Q: The target is a nucleotide-binding universal stress protein of the UspA family, from Desulfovibrionaceae.

Target sequence: MKILMALDPFGDSKKVLDEAVRQAKSLNAMLTILAVAETFRDTEHDYAGLSGANEALFTQVRRKADAVKLEAIKHGVPPTVIVEAGPSPAQNILDWAEEEDADLIVMGHREKKGLDRFLLGSVTAKVIAHAQCSVFVVR

Starting nanobody, numbered sequentially along the chain: DVQLQASGGGSVQAGGSLRLSCVASQNLDLFDAMGWYRQVPGSQRERVALIINDNINYAGSVEGRFTISRDNAKNSIYLQMNNLKPEDSAVYYCRATVFNNYWGQGTQVTVSS

Modelled complex:
């Protein structure tokens, strides 16, 4: 049993983590935390490891992912963690869910400005539309 | 910058064994995930074996026959392939992930009947 938690590295992660931990305990499942840093498509070939502006972005996203990992450990669910760049975070999430044969994706409800309660974020909407496994959307 | 160099491919008869090697230009502890993929011309690249942190995942078609391992001192990951079948013939690519995805250049494996 495998759970993939999609972490928004720039949003509030508490509710998503709490649910991912609850599901992992209930299902006796392995937990992977995937943090995707959205990048522009034309810059993929310009990334050279950890240099320049990408180094700052990576450091920020890694710091957040590591903090969330520590919280999961405190709750007794030691996760694996992946930090990845991509021009389409939904595609990164879908690809890793397939790569790990994930049984469940846990992710947040990303609100749009103006109509927060009724609009699903574009990443979450794409994941729901294309996932081959169940998706748990946390409000 | 991360560079991956794959090697160890070749031709072998069915039932034979090969060991693939992938040398990284960086310490393996840098990577969140490392593994092997394979591709037959005209098909999508498929997962063979992954190490995610300390957890190992195999494709169902290779489980029990292939073993992925790592040697941090040599910055290398390996794929030991036993009991090879003709359907294992492909170009094998190593992959490493830390923020970006890095791919080796590929090494050809050919298994004859």
């Amino acid at each position: 049993m495998k759970i993939l938690m999609a972490l928004d590295p720039f949003g509030d992660s508490k509710k998503v983590l709490d649910e991912a931990v609850r599901q992992a305990k209930s299902l006796n499942a392995m937990l992977t935390i995937l943090a995707v840093a959205e990048t522009f498509r034309d810059t993929e070939h310009d990334y050279a490891g950890l240099s320049g502006a990408n180094e700052a972005l990576f450091t920020q996203v890694r710091r957040k992912a590591d903090a969330v990992k520590l919280e999961a450990i405190k709750h007794g669910v030691p996760p694996t963690v992946i930090v990845e760049a991509g021009p389409s975070p939904a595609q990164n999430i879908l690809d890793w869910a397939e790569e790990e044969d994930a049984d469940l994706i846990v992710m947040g409800h990303r609100e749009k400005k103006g109509l927060d309660r009724f609009l699903l974020g574009s990443v979450t909407a794409k994941v729901i539309a294309h996932a081959q496994c169940s998706v748990f959307v946390v409000r | 910058d991360v560079q991956l160099q794959a090697s160890g491919g070749g031709s072998v008869q069915a039932g034979g064994s090969l060991r693939l090697s992938c040398v990284a230009s960086q310490n393996l502890d840098l990577f969140d995930a490392m593994g092997w993929y394979r591709q037959v011309p005209g098909s999508q690249r498929e997962r063979v074996a992954l190490i995610i942190n300390d957890n190992i995942n195999y494709a169902g078609s290779v489980e029990g026959r292939f073993t992925i391992s790592r040697d941090n001192a040599k910055n290398s990951i390996y794929l030991q392939m036993n009991n090879l079948k003709p359907e294992d013939s492909a170009v094998y690519y190593c992959r490493a992930t830390v923020f970006n995805n890095y791919w080796g250049q590929g090494t050809q494996v050919t298994v004859s009947s």

A: Every structure and binding outcome here comes from computational prediction rather than measurement.

Q: What is your best estimate for L to S at position 50 of the binder, together with F to I at position 99: do they strengthen, weaken or preserve binding?

A: They weaken it greatly, by this estimate. In the starting design, L50 in CDR2 only grazes target W96 and E99. F99 in CDR3 packs against target A37, N54, L57, F58 and A85, and its backbone hydrogen-bonds to that of V83 and A85. The variant has no reliable pose, and either substitution could be responsible.

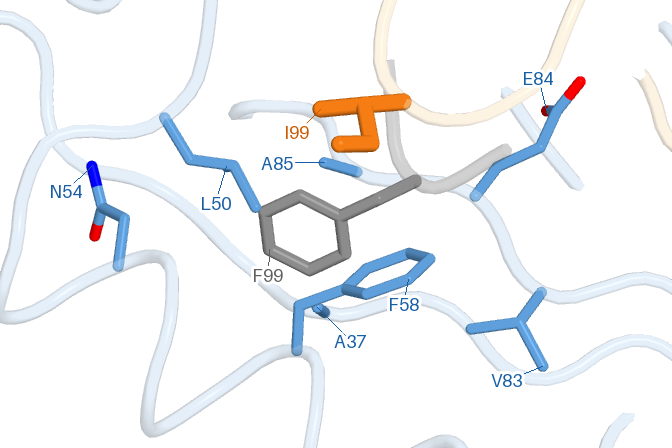
F to I at position 99 near target A37, F58 and A85, with the old side chain gray, the new one orange and target residues blue. Here and below, any dashes link polar atoms that lie close in one sampled model; the text goes by what most predictions agree on, which may be fewer bonds.

Q: Is the variant with only F to I at position 99 predicted to bind worse than the running best?

A: Yes, far worse, so this substitution is enough for the loss. No convincing complex forms. Isoleucine is hydrophobic but smaller than phenylalanine, and this design may depend on the ring's reach toward target A37, L57 and F58.

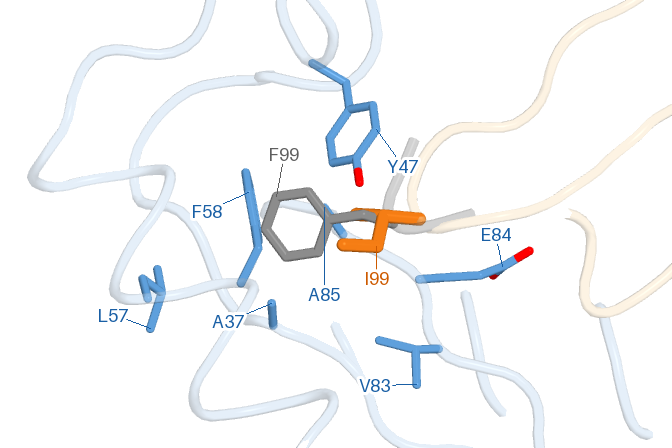
F to I at position 99, with target A37, L57, F58 and A85.

Q: Is the expected effect of N to F at position 53 on affinity positive, negative or null?

A: Strongly negative. Binder N53 in CDR2 rests on target T80 and hydrogen-bonds to the backbone of V81, in a strand. A phenyl ring cannot make that bond, which may be why the variant finds no dependable pose.

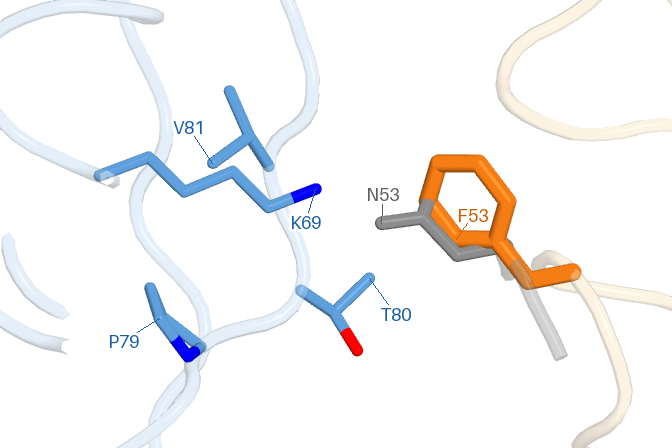
N to F at position 53, with target K69, T80 and V81.

Q: Is the variant with N to R at position 53 predicted to bind more strongly?

A: No, it appears to bind far more weakly, and its placement is again uncertain. Arginine can donate hydrogen bonds, so polarity alone seems insufficient. A short side chain like asparagine's probably suits the spacing to target V81.

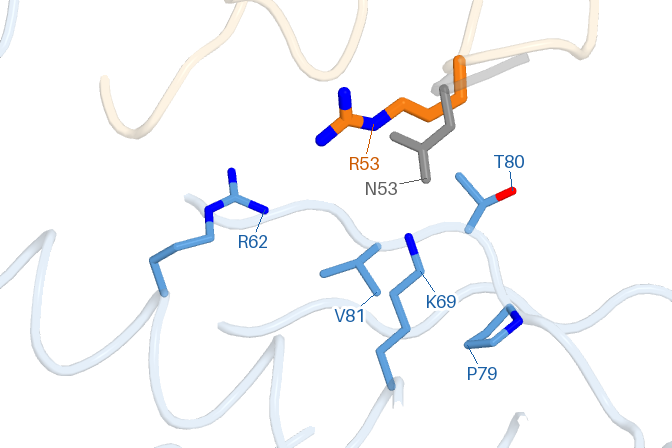
N to R at position 53, with target R62, K69, T80 and V81.

Q: In which direction does T to W at position 97 shift predicted affinity?

A: Sharply downward. Binder T97 in CDR3 fits against target E84 and W96. The variant yields no trustworthy pose, plausibly because a bulky indole cannot fit where a small threonine sits.

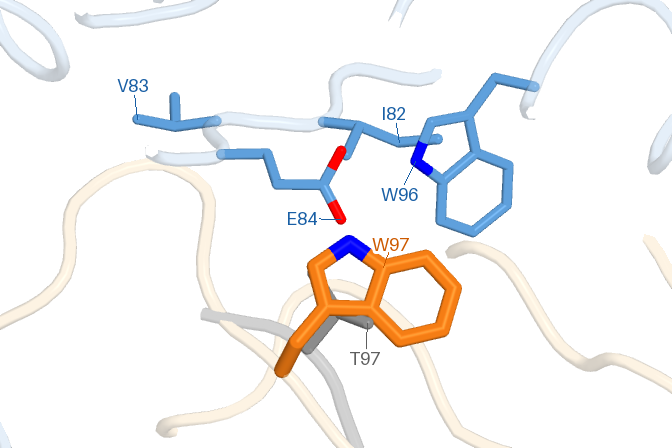
T to W at position 97, laid onto the earlier design's pose, with target I82, E84 and W96.

Q: Is the target expected to be bound less tightly after N to R at position 57?

A: Yes, much less tightly. Binder N57 in CDR2 hydrogen-bonds to target K2, while the variant has no well-defined binding mode. A long, positively charged side chain beside that lysine may be repelled.

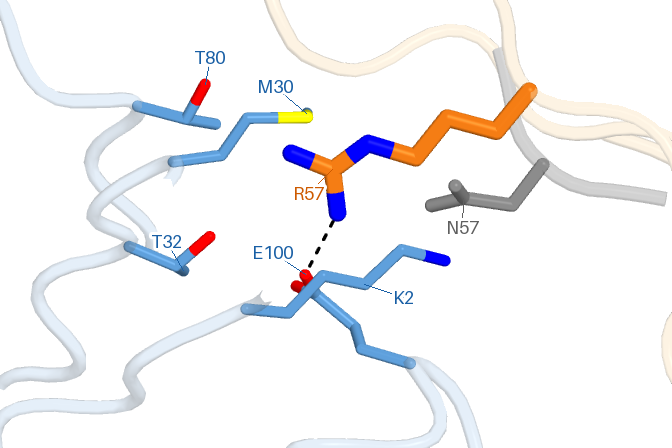
N to R at position 57, with target K2, M30 and E100.

Q: Would you estimate that I to M at position 52 strengthens, weakens or preserves binding?

A: It weakens it severely, by this estimate. Binder I52 in CDR2 nestles against target I82, W96 and E100, where a strand meets a helix. With methionine, no credible pose emerges. Both residues are hydrophobic, so isoleucine's compact, branched shape may be what matters.

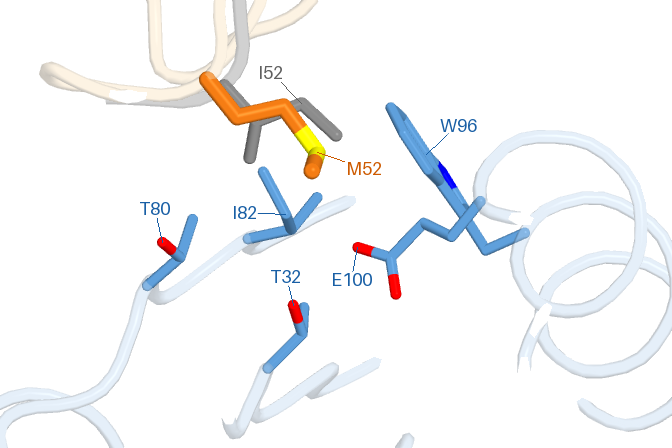
I to M at position 52, with target I82, W96 and E100.

Q: Does the variant with V to G at position 98 come out worse at binding than the running best?

A: Yes, worse in the prediction. Binder V98 in CDR3 packs against target F58, whereas glycine only brushes F58, V83 and E84. Binder F99 also loses its packing with target A37 and L57, as does framework R47 with target E99. Removing the side chain may loosen the loop. The starting design remains the running best.

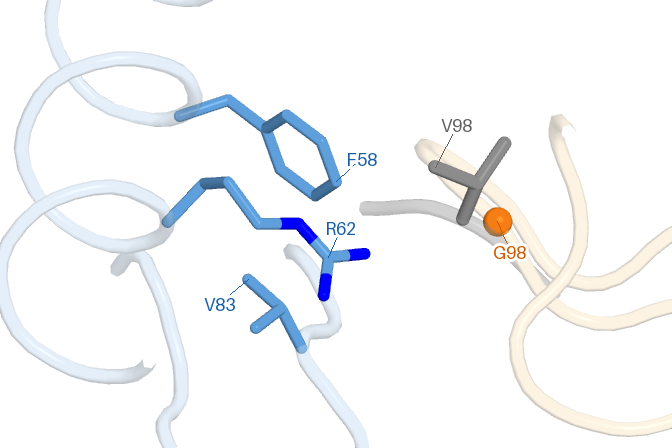
V to G at position 98, with target F58, R62 and V83.

Q: Take I to M at position 52 with R to K at position 95. Is the predicted effect on affinity positive, negative or null?

A: Negative, by a wide margin, with no reliable pose. Originally, binder R95 in CDR3 forms a salt bridge with target E84 and leans on W96. Lysine keeps the charge, but the methionine was already disruptive alone, so lysine's own effect cannot be judged.

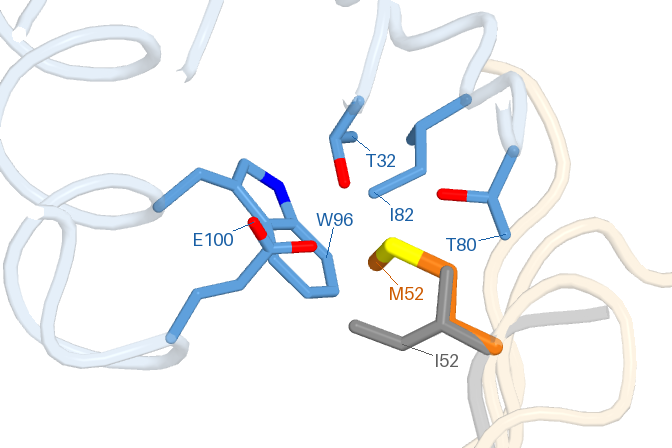
I to M at position 52, laid onto the earlier design's pose, with target I82, W96 and E100.

Q: Is the variant with V to F at position 98 predicted to bind more strongly?

A: Yes, it appears to bind more strongly, and it becomes the running best. The contacts do not explain why. Valine packs against target F58, but the new ring makes no consistent contact in this model, and binder F99 loses its backbone hydrogen bond to target V83.

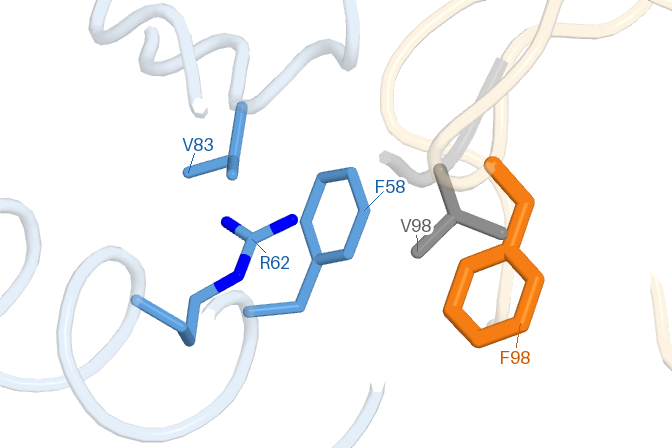
V to F at position 98, with target F58, R62 and V83.

Q: Which way does N to R at position 100 shift affinity?

A: Neither way; predicted affinity is about unchanged. Binder N100 in CDR3 skims target Y47 and A85, and arginine merely skims G49 and N54 instead. The position seems peripheral, and the running best stays as it is.

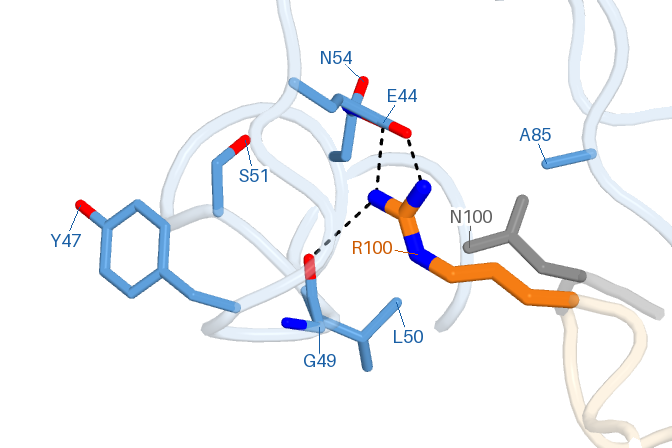
N to R at position 100, with target Y47, G49, N54 and A85.

Q: Will the target be bound less tightly after N to R at position 55 together with N to R at position 100?

A: No, more tightly, according to the prediction. Binder N55 in CDR2 packs against target M30. Arginine keeps that contact, also lies against T80 and hydrogen-bonds to the backbone of L31. Binder R100 only grazes target N54 and was neutral alone, so the longer reach at position 55 probably supplies the gain. Both substitutions carry forward.

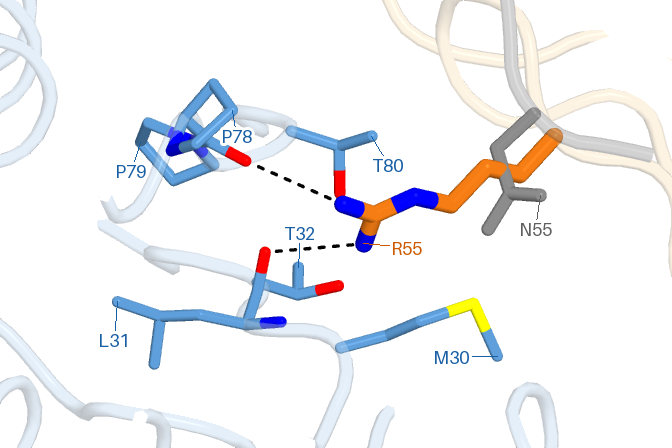
N to R at position 55, with target M30, L31 and T80.

Q: What is your estimate for N to R at position 101: stronger, weaker or preserved binding?

A: Stronger, by this estimate. Binder N101 in CDR3 hydrogen-bonds to target E84. Arginine packs against E84 and forms salt bridges with it and with D95 on a helix. That charge match seems to outweigh the loss of binder N57's bond to target K2 and binder R95's packing on target W96. This variant becomes the running best.

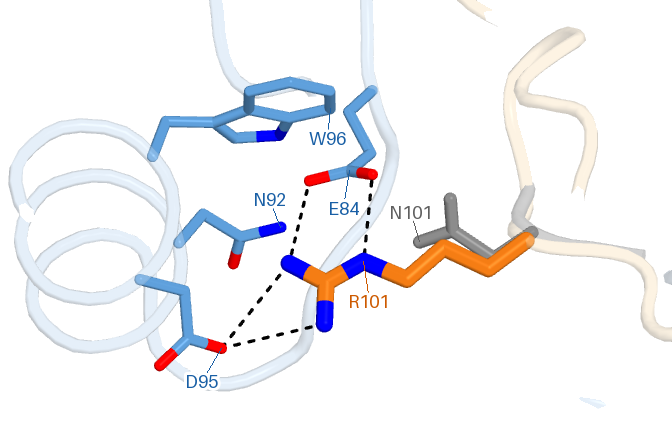
N to R at position 101, with target E84, N92, D95 and W96.

Q: On this background, is the variant with F to I at position 99 predicted to bind worse than the running best?

A: No, they're comparable. Isoleucine keeps the packing on target F58 and the backbone bond to A85, but not phenylalanine's packing on A37 and A85. Binder I52 gains contact with target T80, while binder F98 and R101 lose packing on target F58 and E84, respectively. This substitution was very damaging in the starting design, so the changes adopted since may make the ring less necessary. The running best keeps F99.

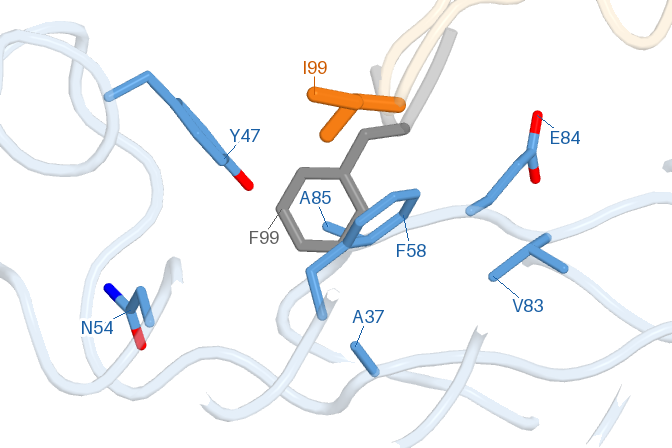
F to I at position 99, with target A37, F58, V83 and A85.

Q: Is the combined effect of F to R at position 98 and R to N at position 100 positive, negative or null?

A: Null, in the prediction. In the running best, binder F98 now packs against target F58, and arginine does likewise, presumably through its long aliphatic stem. Binder R100 has no lasting contact, and asparagine only flanks target Y47 to L50 and A85. Binder F99 gains packing and a backbone bond with target V83. Neither substitution is kept.

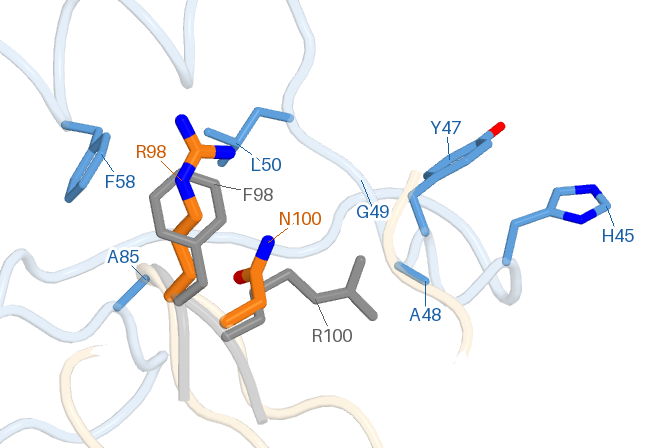
F to R at position 98 and R to N at position 100, with target Y47, G49, F58 and A85.

Q: Is the variant with Y to T at position 102 predicted to bind more strongly?

A: No, it appears comparable. Neither residue at this end of CDR3 holds a steady contact with the target, which probably explains the tolerance. Binder R100 picks up packing on target A85, but the running best is unchanged.

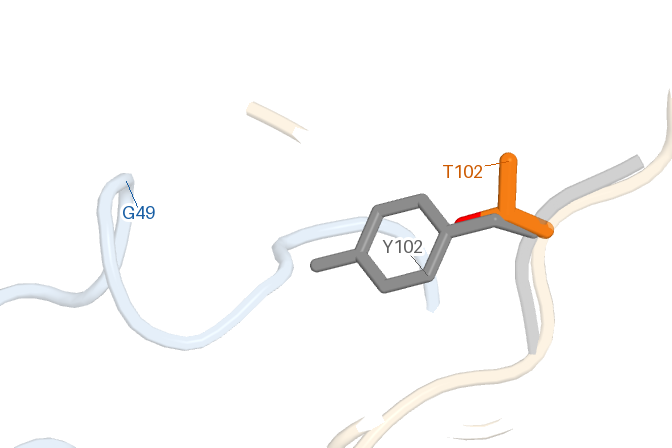
Y to T at position 102, with target G49.

Q: Predict the direction in which N to H at position 57, together with R to N at position 101, shifts affinity.

A: Downward; affinity likely drops. In the running best, binder N57 hydrogen-bonds to the backbone of target E100, whereas histidine packs against and bonds to K2. Asparagine at position 101 hydrogen-bonds to target E84 but forfeits the salt bridges with E84 and D95. Given arginine's earlier benefit, that loss is the likelier cause, though the pair alone cannot settle it. The variant is dropped.

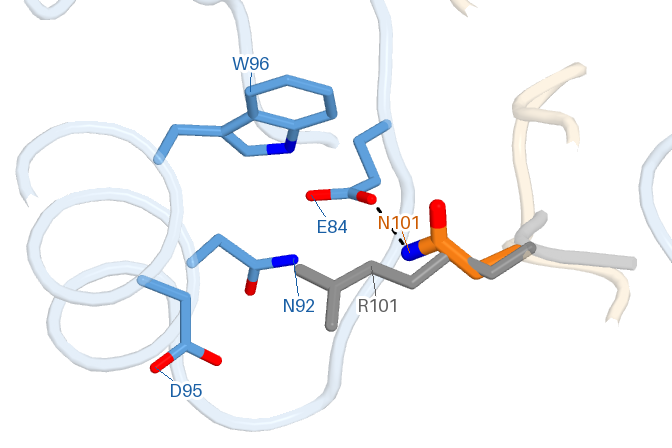
R to N at position 101, with target E84, N92, D95 and W96.

Q: Will the target be bound less tightly after N to H at position 57 alone?

A: No, about equally tightly in the prediction. Histidine trades the backbone bond to target E100 for packing against K2 and E100. Binder T97 gains contact with target W96, and binder I52 loses its contact with target E100. Being shorter than arginine and mostly uncharged may let histidine sit beside the lysine. This points to position 101 as the source of the previous loss. The running best keeps N57.

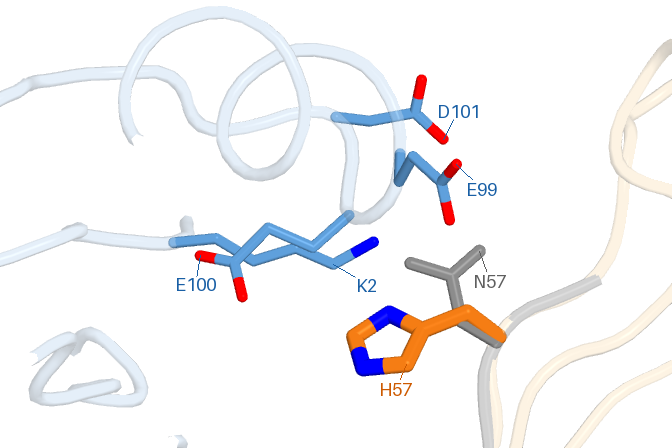
N to H at position 57, with target K2, E99, E100 and D101.

Q: Which design is best overall?

A: The one carrying V to F at position 98 and N to R at positions 55, 100 and 101. It is predicted to bind far better than the start, with a confidently modelled interface.

Final sequence: DVQLQASGGGSVQAGGSLRLSCVASQNLDLFDAMGWYRQVPGSQRERVALIINDRINYAGSVEGRFTISRDNAKNSIYLQMNNLKPEDSAVYYCRATFFRRYWGQGTQVTVSS

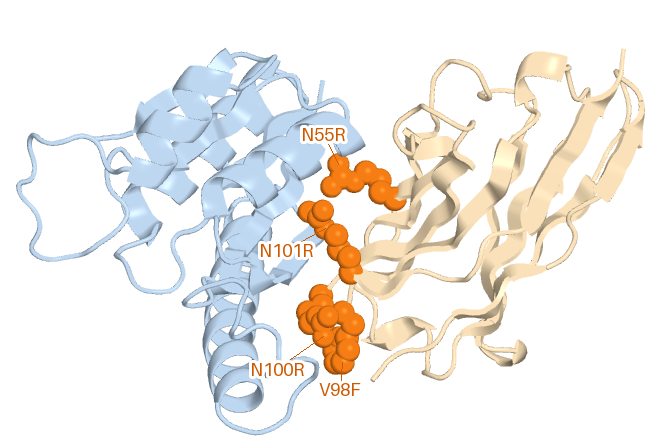
The final complex, with the target pale blue, the binder pale orange and side chains that differ from the start as orange spheres.

Q: What does this target want from a binder?

A: The predictions favor a close fit along the target strand from T80 to A85, with positive charge facing the acidic residues nearby. On the binder, that means branched I52 against target I82 and W96, short polar N53 at the V81 backbone, and small T97 against E84. Long arginines are favored at position 55, reaching target M30, L31 and T80, and at position 101, pairing with E84 and D95.

Near target F58, the predictions favor a large side chain at binder position 98 and a hydrophobic one at 99, where phenylalanine is the safer choice across backgrounds. Binder D32, R47 and R95 form salt bridges with target R62, D101 and E99, respectively, while binder A33 and Y37 contact target W96 and E99, though none of these is varied alone. Binder positions 100 and 102 look tolerant, and 57 accepts asparagine or histidine.

The predictions argue against methionine at 52, large residues at 53 or 97, glycine at 98 and arginine at 57 beside target K2, all judged on the starting design.